# Side-chain swaps in a minibinder against a DOMON domain-containing protein

The target is a DOMON domain-containing protein from Caenorhabditis angaria.

Target sequence: MLAKLFILLISINSAFSATCSFSRSNIVASWKYTNNAIQISFTNRNIQNNQWTAIAFGQSMQNLSVIIFQVMNNQVTVRTGVTTGYGPPTLDSSLKASPQYVNLSGTTLNAVVNVPMSFNGMQLSSCQTWNFVESGPIQNGAIGHHTSSPFSVNNVCPTQCR

Starting binder sequence: SGMMLPRYALDNFRAQGGRPSPRAVRAKRRLDRALDAAERALARFDASPGSSPAERRRLERRLYRRLNRLDRALLAEIARDRRRQ

Predicted complex (target, then binder):
């Protein structure tokens, strides 16, 4: 009886947990559903001039929707886009997410971005894999390949994050 | 330039009740090894004195071509396995 109850309590706790934040290495992020959008708070504690850092939604390089923070001339440019394979993303001609706050202080980037529920065809109203890229180089104004594996968080269901 | 995510399609196939063939499993392993090798190659390149952006772009293009070839091969094996089920 007690062992069955213990197993049930573990199962209940797992079933009711929502993933609403992520912290690893230099990345701290949290998100909440508000006003029919997802508000993402994103911090990178070690981003250098001529580097980029990013949030990507999806499970496959064939179809990621991406938010990219580029640091050039010690200023942050926010870009959005999609991937269609291993290689450079296709960047949107106009921004598809709404930055509410972007600050670079020393090597620390802080940003708050509102992302629509349908972001470049990625349905964030559903549970998705979220990926965080710590850094990659910017070379001749172009996004270069990152030097470490992205951090991936499976089954992020942002509408459960109130 | 971009991200190099692992391919999750084989895990998704299993989760949907699919049974990957040995060929699909080998194709996944080849892709995973290529991803690890690409990350190490870029790390070694970036650690080298005198590395240039043009040389880095050429290395990236070679790595992307190989990764995309292996990714397509894995997807083809999964599609074959799915048709038999």
């Amino acid at each position: 009886m007690l062992a069955k109850l213990f197993i049930l309590l573990i199962s209940i706790n797992s079933a009711f947990s929502a993933t609403c934040s992520f912290s690893r290495s230099n990345i701290v992020a949290s998100w909440k559903y508000t006003n029919n959008a997802i508000q993402i708070s994103f911090t990178n504690r070690n981003i250098q001039n001529n580097q980029w850092t990013a949030i990507a939604f999806g499970q496959s390089m064939q179809n990621l929707s991406v938010i990219i923070f580029q640091v050039m001339n010690n200023q942050v440019t926010v870009r959005t886009g999609v991937t269609t394979g291993y290689g450079p993303p296709t960047l949107d001609s106009s921004l598809k997410a709404s930055p509410q706050y972007v600050n670079l202080s020393g090597t620390t980037l802080n940003a708050v971005v509102n992302v629509p529920m349908s972001f470049n065809g990625m349905q964030l109203s559903s549970c998705q894999t979220w990926n965080f890229v710590e850094s990659g180089p910017i070379q001749n104004g172009a996004i270069g390949h990152h030097t470490s594996s992205p951090f991936s968080v499976n089954n992020v269901c942002p509408t459960q994050c109130r | 330039s971009g991200m190099m995510l692992p391919r999750y399609a084989l895990d998704n196939f299993r989760a949907q009740g699919g049974r990957p063939s040995p060929r699909a499993v080998r194709a996944k392993r080849r892709l995973d090894r290529a991803l690890d090798a690409a990350e190490r190659a870029l790390a070694r390149f970036d650690a080298s004195p005198g590395s240039s952006p043009a040389e880095r772009r050429r290395l990236e293009r070679r790595l992307y071509r190989r990764l995309n070839r292996l990714d397509r091969a894995l997807l083809a094996e999964i599609a074959r396995d799915r048709r038999r089920q």

All structures and binding effects described here come from computation, not from measurement.

## 1. Tyr8Thr + Arg56Gln

One would expect the Tyr8Thr + Arg56Gln variant to bind the target more tightly than the starting design. In the binder's N-terminal loop, Tyr8 rests against target Gln59 and hydrogen-bonds to target Ser152. Thr8 trades these contacts for hydrogen bonds to the Gln59 backbone and packing against target Thr129, and binder Ala9 also pairs with that backbone. In helix 3, Gln56 mostly gives up the arginine's contact with target Gln139.

The smaller threonine may let the backbones approach, though the swaps are not tested separately. Both carry forward as the current lead.

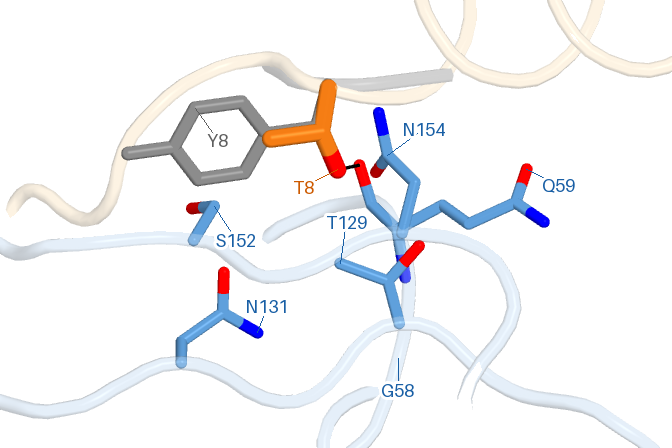
Tyr8Thr, with the old side chain in gray, the new one in orange, and target residues including Gln59, Thr129 and Ser152 in blue. These views use one predicted model apiece and draw its polar contacts as dashes; the text goes by what most predictions agree on, which may be fewer bonds.

## 2. Asn12Ser + Ala15Leu

If the binder undergoes Asn12Ser + Ala15Leu, its complex with the target is predicted to form more readily. Both positions lie in helix 1. Asn12 only leans on target Gln59, whereas Ser12 also hydrogen-bonds to it and to target Thr129. Ala15 hardly reaches target Asn155, while the longer leucine settles against target Asn154. Either gain could be responsible, and both swaps join the lead.

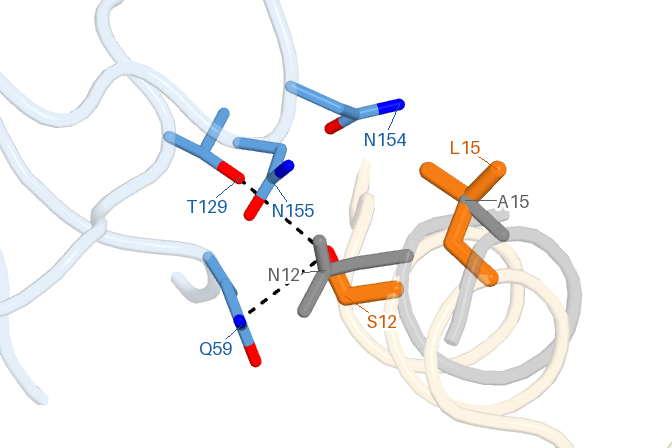
Asn12Ser + Ala15Leu beside target Gln59, Thr129, Asn154 and Asn155.

## 3. Leu31Thr

Once Leu31Thr is made, the predicted interaction with the target is severely undermined. Leu31, in helix 2, lies against target Tyr86, and with threonine there the binder cannot be placed reliably. Threonine is shorter, more polar and less comfortable in a helix, so it may compromise both that packing and the binder's fold. The lead keeps Leu31.

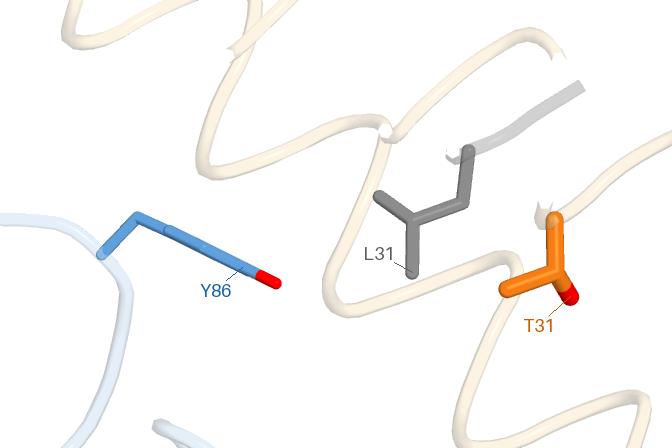
Leu31Thr overlaid on the earlier design's pose, beside target Tyr86.

## 4. Leu67Glu

Compared with the current lead, the Leu67Glu variant is expected to bind far more weakly. Like the leucine, this helix 3 glutamate touches target Tyr86, and it even adds a hydrogen bond to target His145. However, binder Met3 and Thr8 lose their backbone bonds to target Gly87 and Gln59. Partly burying a charge probably costs more than the new bond repays, and Leu67 stays.

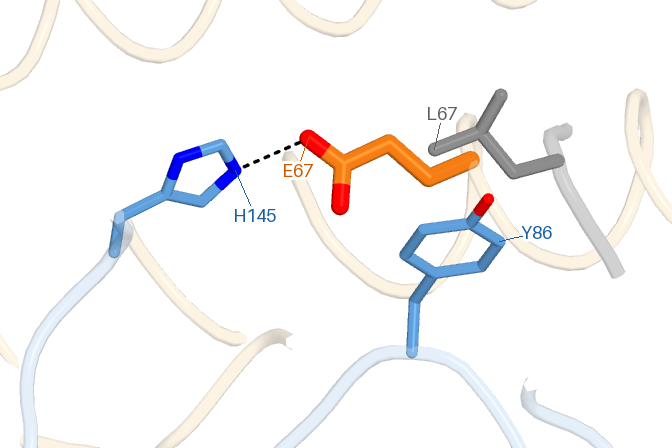
Leu67Glu with target Tyr86 and His145.

## 5. Leu5Phe + Tyr64Glu

With Leu5Phe + Tyr64Glu, the modelled complex forms much less readily. Loop residue Leu5 nestles among target Met61, Leu64, Asn131 and Pro150, its backbone bonded to target Tyr86. Phenylalanine loses that bond and reaches toward target Trp52, Ala56 and Val133. In helix 3, Glu64 retains the tyrosine's contacts with target Tyr86 and Gly87 but brings a charge to them. Either the bulk or the charge could be at fault, and neither swap is kept.

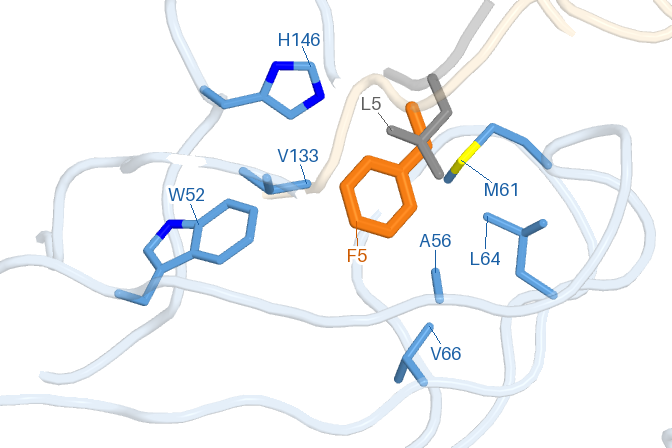
Leu5Phe among target Trp52, Ala56, Met61, Leu64 and Val133.

## 6. Arg7Val + Tyr64Val

Making Arg7Val + Tyr64Val greatly weakens the computed interaction. Loop residue Arg7 hydrogen-bonds to target Ser60, while Val7, in a shifted pose, spreads its contacts to target Leu64, Asn131 and Pro150. Binder Val64 still meets target Tyr86 but exchanges Gly87 for Ile143. Backbone bonds from binder Met3, Met4 and Thr8 disappear, suggesting that the new packing comes at the cost of the loop's alignment. The lead is unchanged.

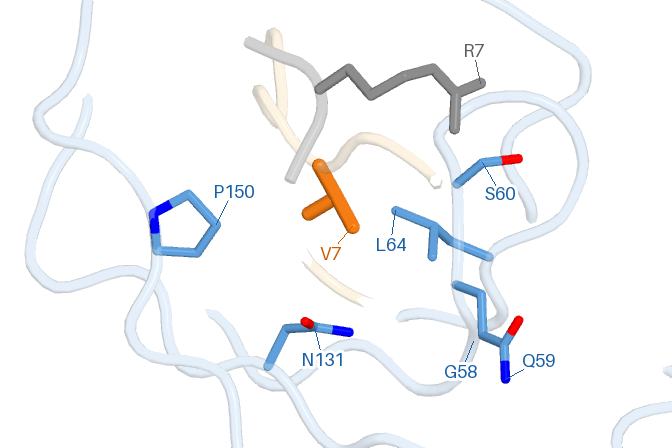
Arg7Val with target Gln59, Ser60, Leu64, Asn131 and Pro150, the old binder overlaid on the new pose.

## 7. Leu35Ala + Leu67Tyr

One would expect Leu35Ala + Leu67Tyr to bind much more weakly than the current lead. Both leucines, from helices 2 and 3, press against target Tyr86. Tyr67 maintains that contact, but Ala35 has no lasting hold on the target. The binder shifts, and its Met3 lets go of target Trp52 and Gly87. Redistributing bulk plausibly distorts the cradle around Tyr86, and both swaps are dropped.

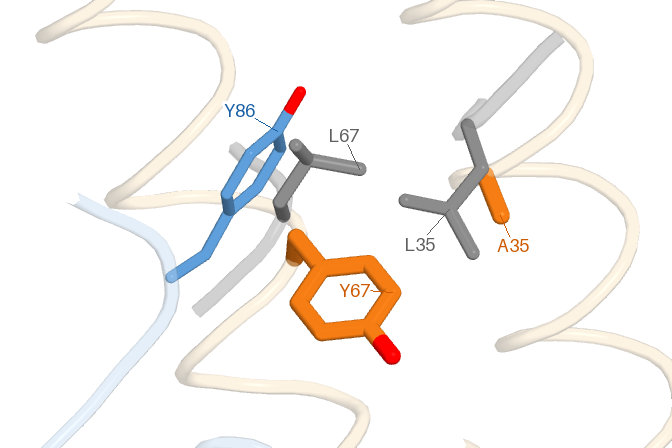
Leu35Ala + Leu67Tyr around target Tyr86.

## 8. Thr8Ala + Asp71Val

If the binder takes on Thr8Ala + Asp71Val, the complex is predicted to form far less readily. Ala8 only grazes the target, without the threonine's bonds to the backbone of target Gln59. In helix 3, Val71 still touches target Gln62 and Tyr86 but cannot replace the aspartate's hydrogen bond to Gln62, and binder Asn68 loses its bond there too. Both swaps strip out polar contacts, so either may contribute. Neither carries forward.

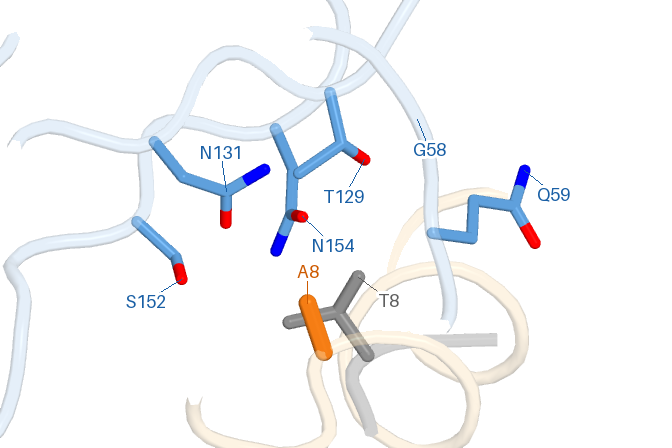
Thr8Ala near target Gln59, Thr129, Asn131, Ser152 and Asn154.

## 9. Leu67Arg + Asp71Gln

Once Leu67Arg + Asp71Gln is made, the modelled interaction is badly undermined. In the lead, both positions contact target Tyr86, and Asp71 bonds to target Gln62. The variant has no dependable bound arrangement, so its contacts cannot be read. A charge at position 67 may be unwelcome, as with glutamate, but the accompanying swap clouds that inference. The current lead stands.

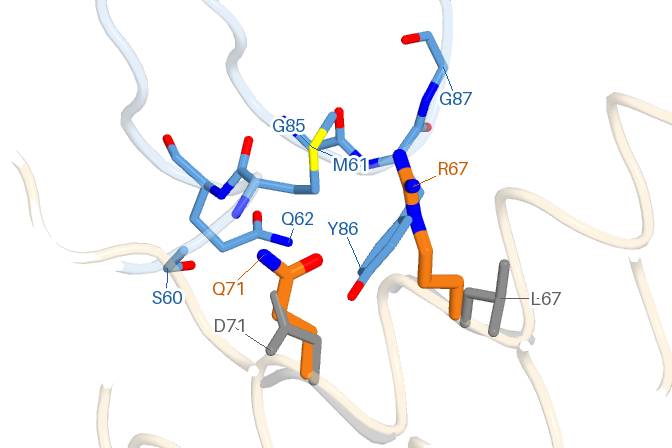
Leu67Arg + Asp71Gln overlaid on the earlier design's pose, near target Ser60, Gln62 and Tyr86.

## 10. Leu5Met

The Leu5Met variant is expected to bind about as tightly as the current lead. Methionine merely brushes target Met61, Tyr86, His146 and Pro150, without the leucine's firm packing or backbone bond. Meanwhile, binder Ser1 gains a hydrogen bond to the backbone of target Ile143. That might compensate, although the contacts do not fully explain the tie. Leu5 is retained.

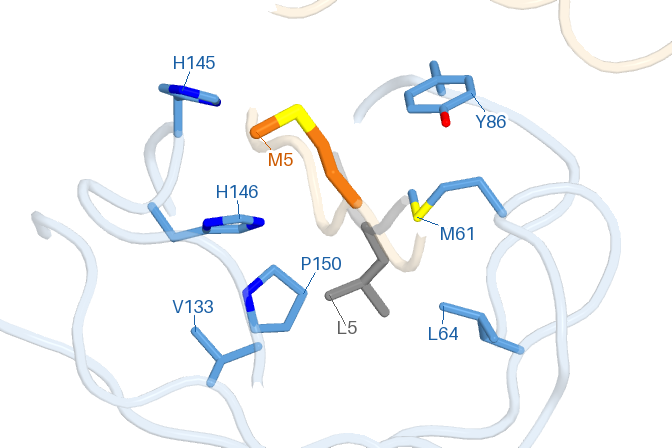
Leu5Met among target Met61, Leu64, Tyr86, His146 and Pro150.

## 11. Gly2Asn

After Gly2Asn, the complex is predicted to form less readily. This loop position keeps its backbone bond to target Ile143, and the new side chain adds packing against target Pro88 and Gly144. Next door, however, binder Met3 loses its backbone bond to target Gly87, and binder Arg7 stops packing against target Ser60. Glycine's flexibility may help the loop lie properly, and it stays in the lead.

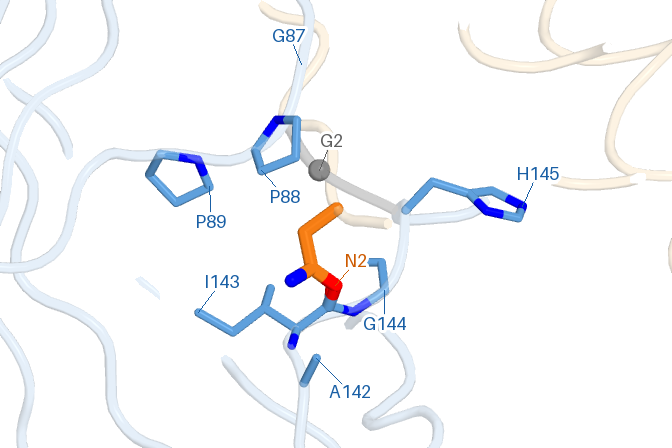
Gly2Asn beside target Gly87, Pro88, Ile143 and Gly144.

## 12. Leu35Pro + Asn68Tyr

With Leu35Pro + Asn68Tyr in place, the computed interaction is sharply weakened. Binder Leu35 normally touches target Tyr86, while Asn68 in helix 3 hydrogen-bonds to target Gln62 and the Tyr86 backbone. No trustworthy pose emerges for the variant. Proline could disrupt helix 2, and tyrosine is probably too large to mimic the asparagine's bonds. Both are discarded.

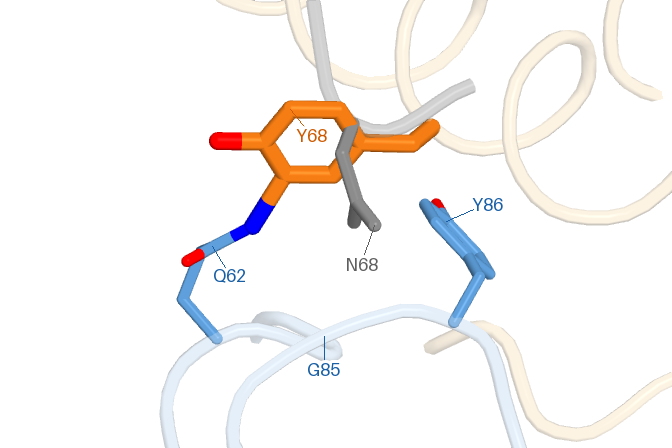
Asn68Tyr with target Gln62, Gly85 and Tyr86.

## 13. Gln56Lys

One would expect the Gln56Lys variant to bind more weakly than the current lead. In the lead as it now stands, Gln56 hydrogen-bonds to target Gln139. Lysine scarcely meets that residue, and binder Thr8 also loses its backbone pairing with target Gln59. A neutral amide, able to both donate and accept hydrogen bonds, seems to suit this spot better than a positive charge. Gln56 remains.

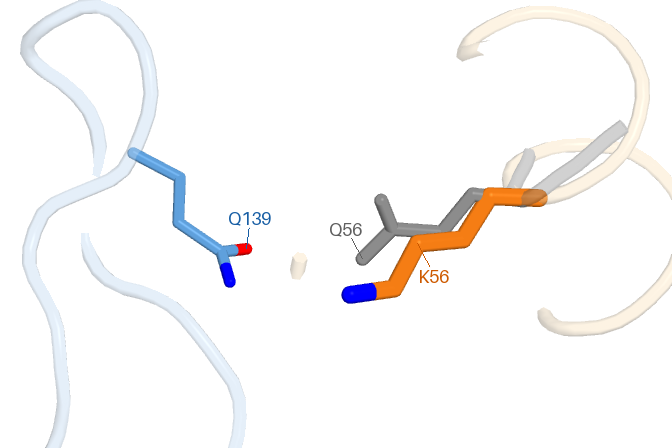
Gln56Lys next to target Gln139.

## 14. Leu42Gln + Leu67Ile

If the binder undergoes Leu42Gln + Leu67Ile, the modelled complex forms far less readily. In helix 2, Gln42 fails to sustain the leucine's packing against target His145. Ile67 still meets target Tyr86, yet binder Thr8 loses its backbone pairing with target Gln59 and its contact with target Thr129. The lost packing or isoleucine's different branching could unsettle the interface. Both leucines stay.

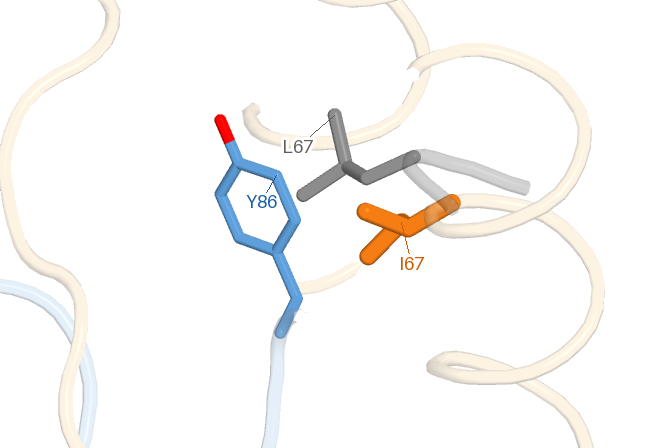
Leu67Ile against target Tyr86.

## 15. Arg7Asn

Once Arg7Asn is made, the predicted interaction with the target is greatly strengthened. Asn7 stays against target Ser60 without the arginine's hydrogen bond. Binder Asp71 now bonds to Ser60, and binder Thr8 to target Thr129, although binder Gly2 and Ala9 lose their backbone bonds to the target.

The shorter, neutral side chain may leave Ser60 free for Asp71, but this mixed exchange only partly explains so large a gain. The variant becomes the current lead.

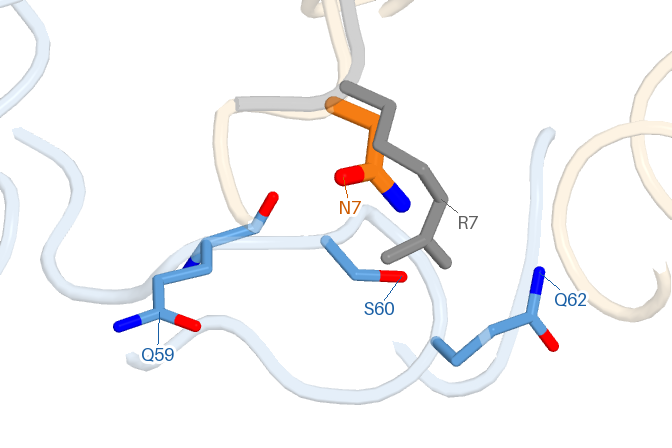
Arg7Asn near target Gln59, Ser60 and Gln62.

## 16. Leu15Met + Leu75Phe

Compared with the current lead, Leu15Met + Leu75Phe is expected to bind more weakly. Met15 keeps contact with target Asn154 and adds Asn155. In helix 3, Leu75 covers target Ser60 and Gln62, whereas phenylalanine meets only Ser60. Binder Asn7 and Arg72 also lose their contacts with that patch, so the ring may crowd its neighbors, though its effect is not isolated. Neither swap is adopted.

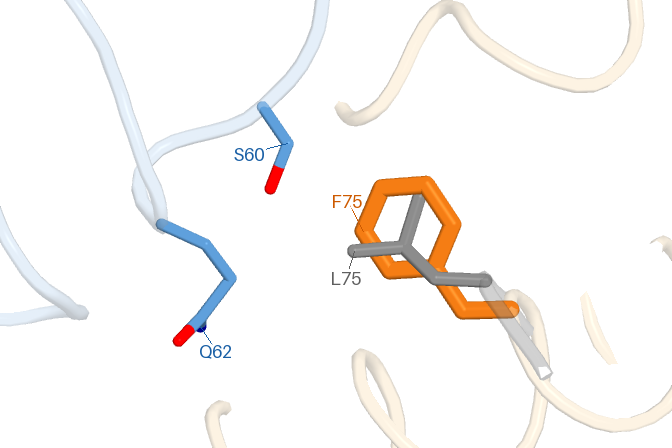
Leu75Phe beside target Ser60 and Gln62.

## 17. Asn7Gln + Leu42Asp

With Asn7Gln + Leu42Asp, the complex is predicted to form less readily. Gln7 touches target Ser60 just as asparagine does, but Asp42 nearly abandons the leucine's contact with target His145. Binder Asp71 loses its bond to target Gln62 while gaining one to Tyr86, and binder Met3 trades target Trp52 for Pro89. Losing the hydrophobic residue at 42 is a plausible cause, but Gln7 cannot be cleared. The lead holds.

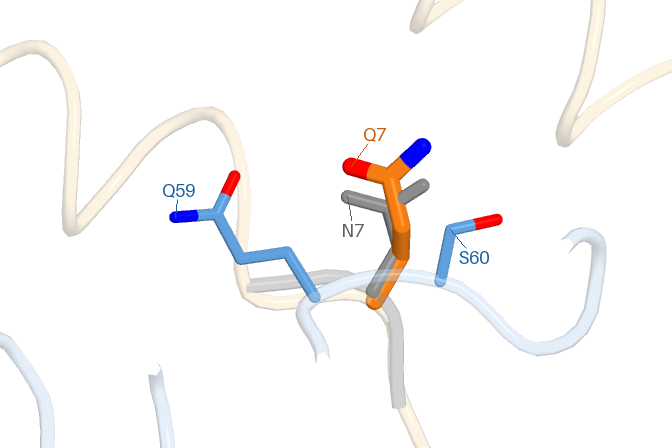
Asn7Gln with target Gln59 and Ser60.

## 18. Asn7Arg + Asp71Ser

Making Asn7Arg + Asp71Ser strongly undermines the computed interaction. The restored arginine finds no stable partner, unlike Asn7 at target Ser60. Ser71 preserves the aspartate's bond to target Gln62 but not to Ser60, and binder Leu5 loses its backbone bond to target Tyr86. Reversing the favorable Arg7Asn swap probably accounts for some of the loss, leaving serine's share unknown. Both swaps are rejected.

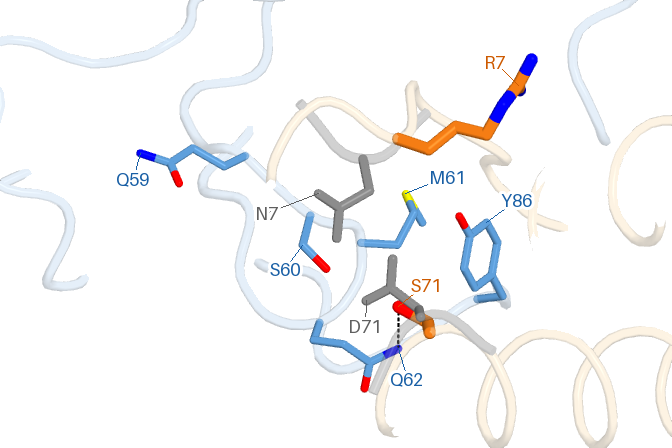
Asn7Arg + Asp71Ser near target Ser60, Gln62 and Tyr86.

## The resulting design

The best design overall is variant 15, which carries Arg7Asn + Tyr8Thr + Asn12Ser + Ala15Leu + Arg56Gln and is predicted to bind far more tightly than the starting binder.

Final sequence: SGMMLPNTALDSFRLQGGRPSPRAVRAKRRLDRALDAAERALARFDASPGSSPAEQRRLERRLYRRLNRLDRALLAEIARDRRRQ

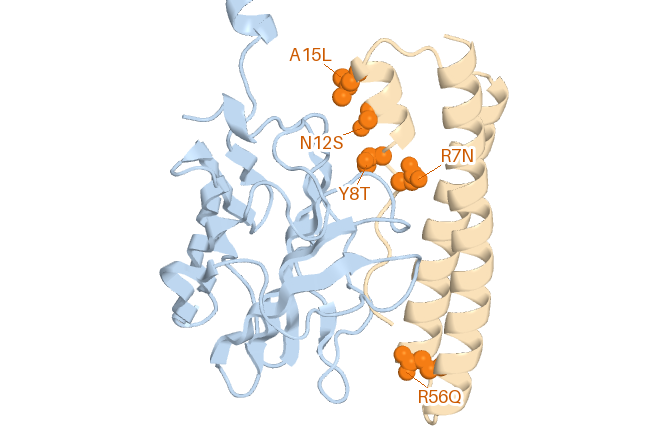
The whole final complex, with the target in pale blue, the binder in pale orange, and side chains that differ from the start as orange spheres.

## What this target wants from a binder

The predictions favor an N-terminal loop that combines hydrophobic packing with backbone hydrogen bonds. Binder Met3 and Leu5 cover the patch around target Trp52, Met61 and Leu64, with methionine tolerated at 5 and glycine preferred over asparagine at 2. Further along, compact polar residues (Asn7, Thr8 and Ser12) suit target Gln59, Ser60 and Thr129, while binder Leu15 reaches target Asn154.

On helices 2 and 3, the favored design surrounds target Tyr86 with binder Leu31, Leu35, Tyr64 and Leu67, and places binder Leu42 against target His145. Binder Asn68 and Asp71 supply hydrogen bonds around target Gln62, with binder Leu75 alongside, and glutamine is preferred over lysine at 56.

The predictions argue against threonine at 31, glutamate at 67 and arginine at 7. Paired swaps also suggest avoiding proline in helix 2 and large changes in size around target Tyr86. Be wary of any new side-chain contact that displaces existing ones, since several variants gain a contact locally while the loop loses its hold and predicted binding falls.